Side-chain substitutions in an antibody against a bacterial DUF1858 protein

A lone histidine sits among the acidic residues of a helix in the target, a bacterial DUF1858 domain-containing protein. The binder, an antibody Fv, covers this helix and a neighbouring patch of leucines and cysteines.

Target sequence: MKIQKEMILLDIVEKYPETEDVFHMYDEVAGVCILCSNLFDSLEVVANKYDLDLEKFLQQLNRAIKK

Starting antibody: VH: EVQLVESGGGLVQPGGSLRLSCAASGFDLSDNYMNWVRQAPGKGLEWVGEIKSYLAESTTHYAESVKGRFTISRDDSKNSLYLQMNSLKTEDTAVYYCARKDFYIYFYSDEDYYKDPWGQGTTVTVSS VL: DIVMTQTPLSLSVTPGQPASISCKSSQSLVYYFGRNLLNWVLQKPGQSPQRLIYEASNRDSGVPDRFSGSGSGTDFTLKISRVEAEDVGVYYCMQSLMKLTFGQGTKLEIK

The structures are computed, and every effect on binding is a prediction model's judgement of the interface rather than a measurement. Heavy- and light-chain residues carry the prefixes H: and L:, target residues have none, and numbering runs sequentially along each chain. Each mutant is compared with the parent sequence, the best design up to that point.

(1) H:F107Y adds a hydroxyl to a CDR-H3 ring that lies against V13, E14 and P17. The substitution is predicted to render the antibody more potent at binding, and it enters the parent sequence. The tyrosine rests on P17 and E18, while H:E57 gains a salt bridge to R63, L:Y31 a hydrogen bond to E20, and L:Y32 contact with V13. The benefit may come from these wider adjustments.

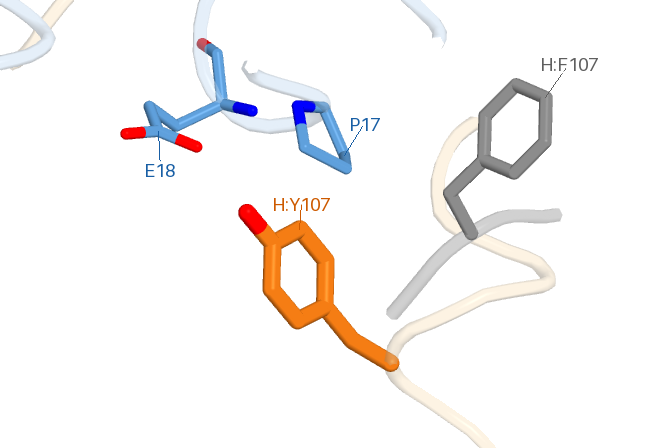
H:F107Y beside P17 and E18, with the old binder laid onto the new pose, the old side chain gray, the new one orange and target residues blue. These views use one predicted model apiece and draw its polar contacts as dashes; the text goes by what most predictions agree on, which may be fewer bonds.

(2) H:Y33W enlarges a CDR-H1 residue that touches D21 and H24 and hydrogen-bonds to the backbone of D21 and M25. The change hurts predicted binding. Tryptophan lies against H24 and M25 without those bonds, suggesting that a larger ring cannot replace the tyrosine hydroxyl.

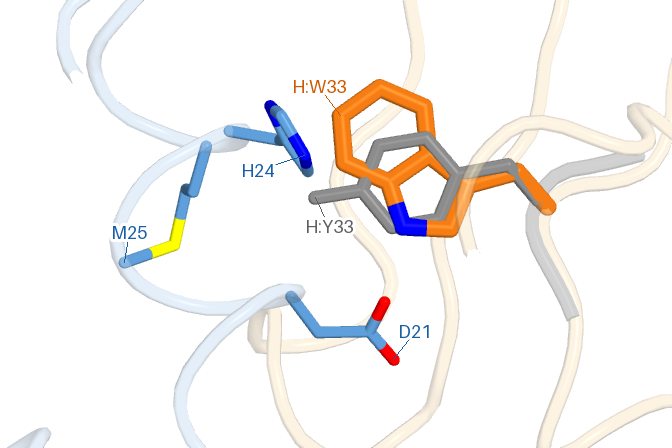
H:Y33W with target residues D21, H24 and M25.

(3) L:Y32E replaces a CDR-L1 tyrosine that contacts V13, L35 and L39 and hydrogen-bonds to E20. Scored against the target, the mutant shows a computed loss in affinity. Glutamate keeps only the L39 packing and brings its negative charge close to E20. Repulsion and lost nonpolar contact probably outweigh new contacts between H:I105 and E20.

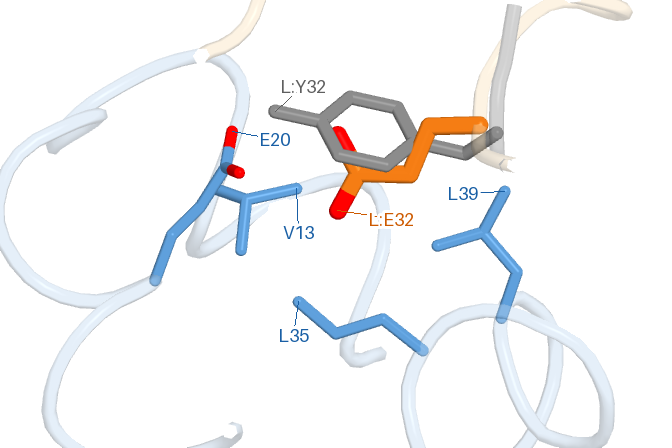
L:Y32E with V13, E20, L35 and L39.

(4) L:Y32H puts a smaller, polar ring in place of the same tyrosine, beside V13, E20, L35 and L39. This is expected to make the antibody a weaker binder. Histidine reaches only L39, and L:Y31 loses L35, so poor coverage of the leucines seems costly even without a negative charge.

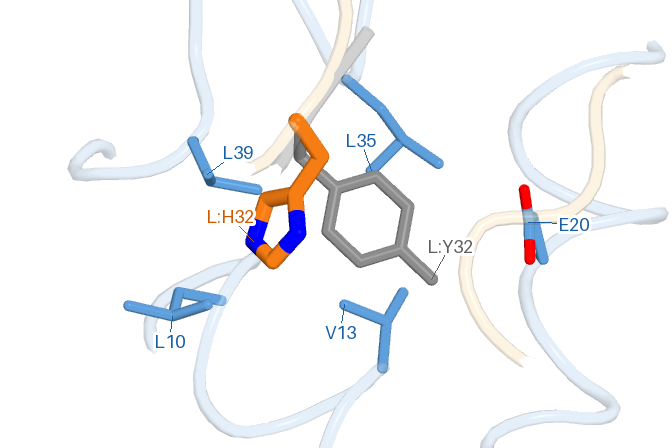
L:Y32H among L10, V13, E20, L35 and L39.

(5) H:S53G removes a CDR-H2 hydroxyl that hydrogen-bonds to D21. The change greatly hurts modelled binding. Glycine makes no stable contact, and the antibody shifts, loosening the packing of H:Y33, H:A56 and H:E57 although L:R35 now pairs with E20. The serine probably helps hold the loop in register.

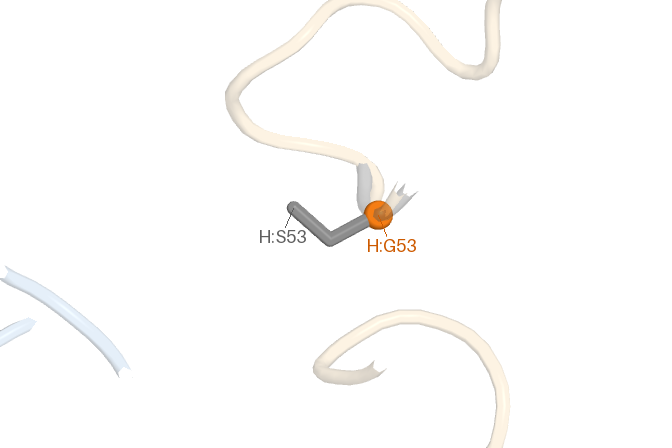
H:S53G, with the old binder superimposed on the new pose.

(6) L:Y31T shortens a CDR-L1 residue that hydrogen-bonds to E20 and H24 and nestles against H24, C33, L35 and C36. The mutant shows a large predicted loss in affinity. It cannot be placed reliably on the target, so its contacts are unknown. Threonine is presumably too short to span both the helix and the nonpolar patch.

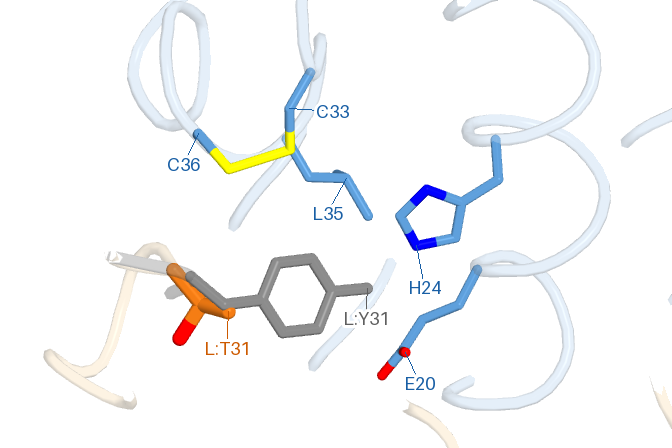
L:Y31T laid onto the parent's pose, with E20, H24, C33, L35 and C36.

(7) H:L55A trims a CDR-H2 leucine that rests on A64. The substitution renders the antibody less potent in the prediction. Alanine still touches A64, while L:L97 loses C36. Reduced burial may contribute, but the local contacts do not explain the result.

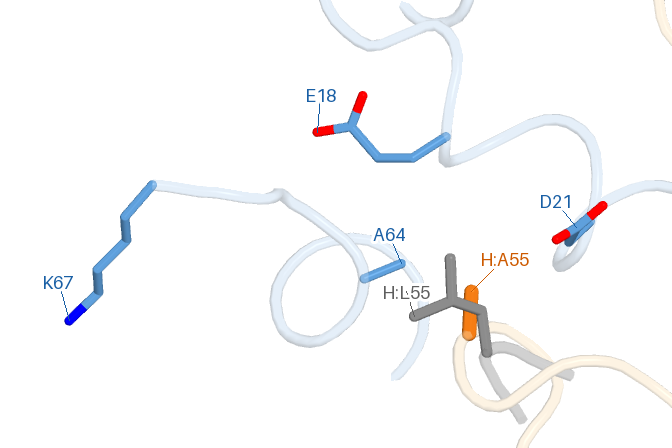
H:L55A with E18, D21, A64 and K67.

(8) H:E57G removes a CDR-H2 side chain that touches M25, hydrogen-bonds to Q60 and forms a salt bridge with R63. The change sharply hurts computed binding. No dependable arrangement of the complex emerges. Loss of the polar links to Q60 and R63 is a plausible cause, perhaps compounded by glycine's flexibility.

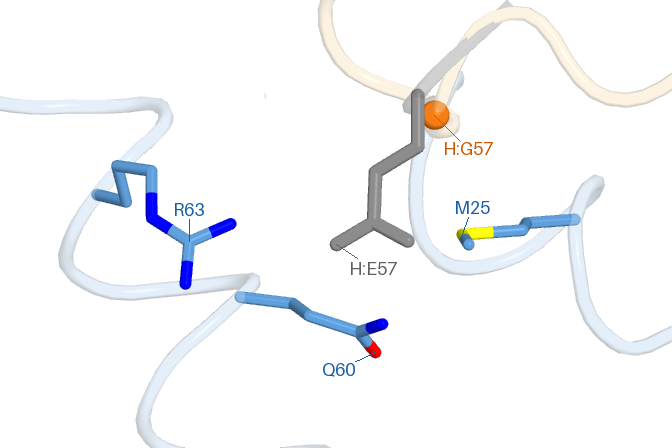
H:E57G laid onto the parent's pose, with M25, Q60 and R63.

(9) H:Y104R replaces a CDR-H3 tyrosine that lies against E20 and D21 and hydrogen-bonds to the latter. The mutant shows a predicted gain in affinity and becomes the parent sequence. Arginine keeps the E20 contact and forms a salt bridge with D21, so its positive charge likely suits this acidic stretch. Nearby, H:F103 reaches D21, H:Y106 reaches V13, and the H:I105 backbone bonds to E20.

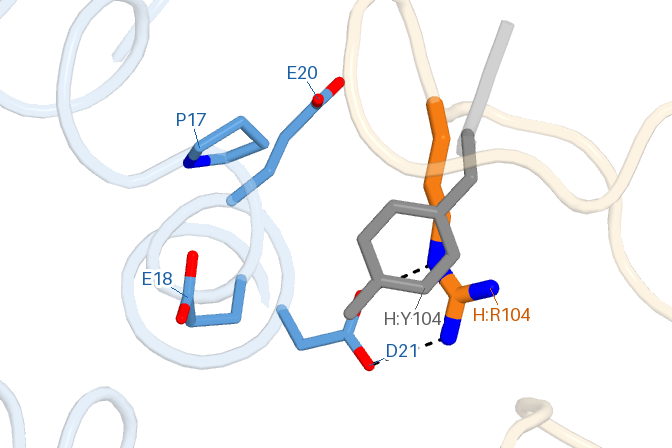
H:Y104R with P17, E18, E20 and D21.

(10) H:E57G, now in the parent carrying H:R104, again removes the partner of Q60 and R63. It is predicted to render the antibody less potent, though the drop is smaller than before. Glycine has no persistent contact, and L:Y31 loses its bond to E20. The glutamate appears useful in both backgrounds.

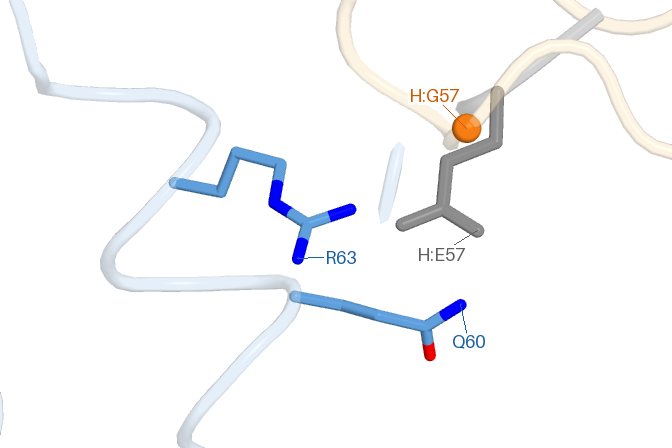
H:E57G beside Q60 and R63.

(11) H:Y33N substitutes a short amide for the ring that touches D21 and H24 and bonds to the target backbone. The change hurts modelled binding. Asparagine only grazes M25, the antibody shifts, and H:S53 loses its bond to D21. Together with the tryptophan result, this suggests that both the reach and the hydroxyl of tyrosine matter.

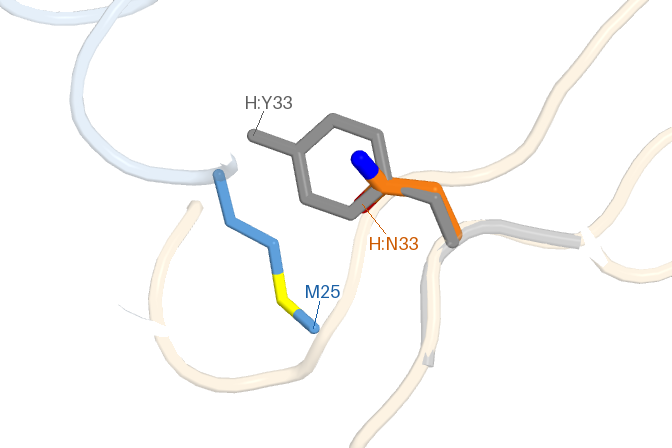
H:Y33N near M25, with the old binder laid onto the new pose.

(12) H:S53R exchanges the serine bonded to D21 for a long, positive side chain. The computed result is a loss in affinity. Arginine forms a salt bridge with D21, but H:Y33 gives up its backbone bonds and H24 packing, bonding to the D21 side chain instead. A favorable charge pair apparently cannot pay for disturbing a neighbour.

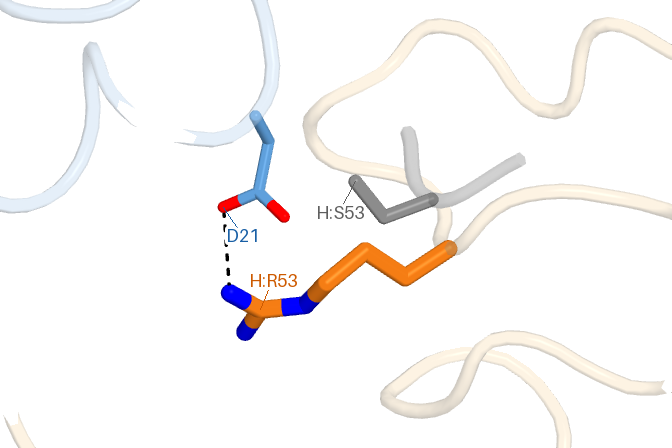
H:S53R beside D21.

(13) H:E57I puts a branched hydrocarbon in place of the glutamate that engages Q60 and R63. The substitution is predicted to render the antibody far less potent. Isoleucine settles against M25 and leaves both polar partners behind. As with glycine, the missing carboxylate is the likely cause.

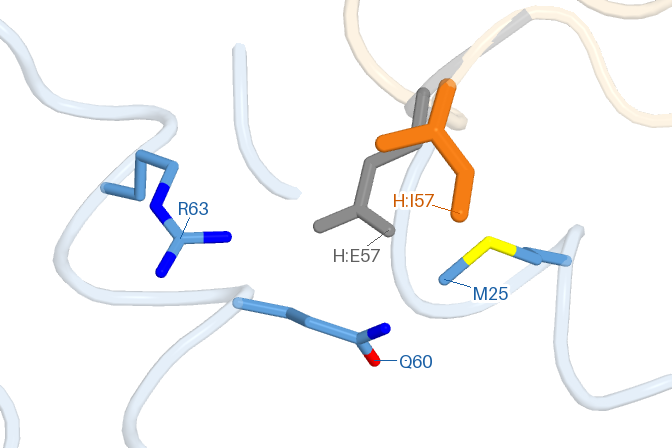
H:E57I with M25, Q60 and R63.

(14) H:F103H alters a CDR-H3 ring that touches D21 and H24. The change is about neutral for predicted binding, and the parent sequence stands. Histidine keeps H24 and hydrogen-bonds to D21, a gain perhaps offset by losses elsewhere, including the bond from H:Y33 to the M25 backbone.

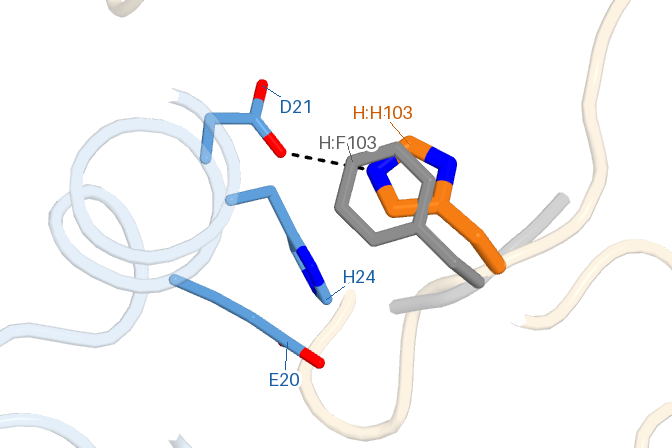
H:F103H with E20, D21 and H24.

(15) L:Y32I places an aliphatic side chain where tyrosine contacts V13, L35 and L39 and bonds to E20. The mutant shows a large computed gain in affinity and becomes the parent sequence. Isoleucine touches just L35 and L39. Elsewhere, H:K52 bonds to the H24 backbone and the H:Y107 backbone to E20, while some contacts lapse, including L:F33 with L10. Unlike glutamate and histidine, isoleucine offers both leucines a compact nonpolar surface, which may also let the other loops settle better than tyrosine does.

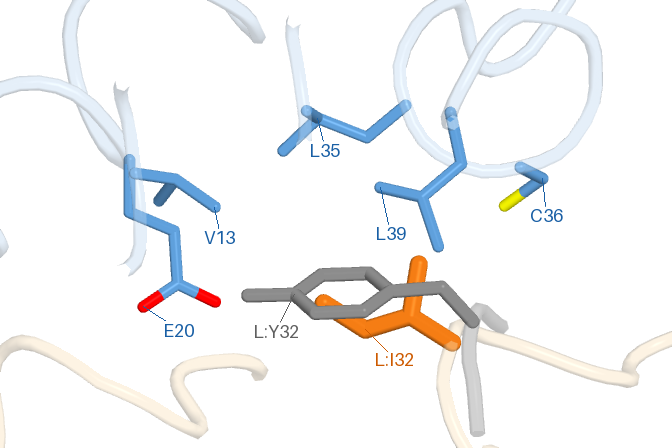
L:Y32I among V13, E20, L35, C36 and L39.

(16) H:I105S changes a CDR-H3 residue that bonds to E20 through its backbone. The antibody is predicted to be neither clearly more nor less potent, and the substitution is not kept. Serine retains that bond and adds another from its hydroxyl, which may merely repay the cost of shedding water.

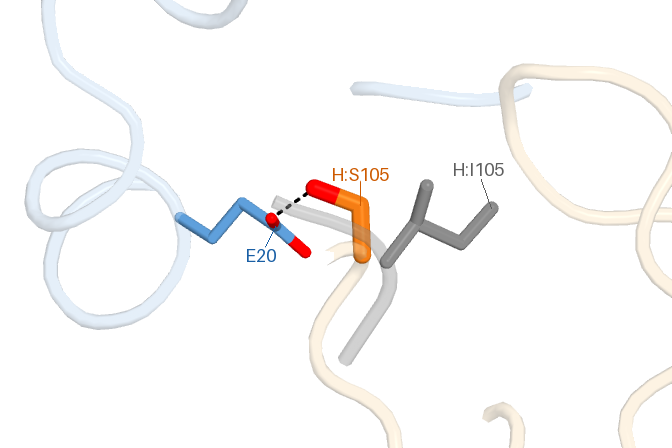
H:I105S beside E20.

The best design combines H:F107Y, H:Y104R and L:Y32I, and its predicted binding is far better than that of the starting antibody.

Final sequence: VH: EVQLVESGGGLVQPGGSLRLSCAASGFDLSDNYMNWVRQAPGKGLEWVGEIKSYLAESTTHYAESVKGRFTISRDDSKNSLYLQMNSLKTEDTAVYYCARKDFRIYYYSDEDYYKDPWGQGTTVTVSS VL: DIVMTQTPLSLSVTPGQPASISCKSSQSLVYIFGRNLLNWVLQKPGQSPQRLIYEASNRDSGVPDRFSGSGSGTDFTLKISRVEAEDVGVYYCMQSLMKLTFGQGTKLEIK

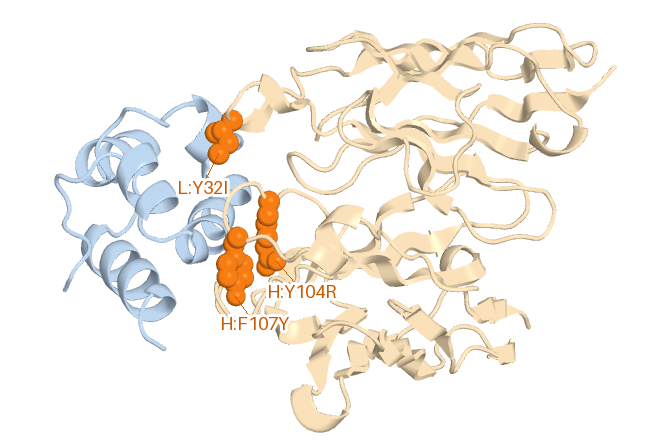
The final complex, with the target pale blue, the binder pale orange and side chains that differ from the start shown as orange spheres.

Along the target's acidic helix, the predictions favor arginine at H:104 and a small hydrogen-bonding serine at H:53, both facing D21. They favor tyrosines at H:33 and L:31, which combine packing on H24 with hydrogen bonds. Around this core they prefer glutamate at H:57 for Q60 and R63, isoleucine at L:32 for L35 and L39, tyrosine over phenylalanine at H:107, and leucine over alanine at H:55.

The substitutions to avoid are those that strip away these side chains, put glutamate or histidine against the leucines, or add bulk at H:33 or H:53. Extra hydrogen bonds from H:103 or H:105 are tolerated but bring no clear predicted gain, and a new salt bridge appears to help only where its neighbours keep their hold on the target.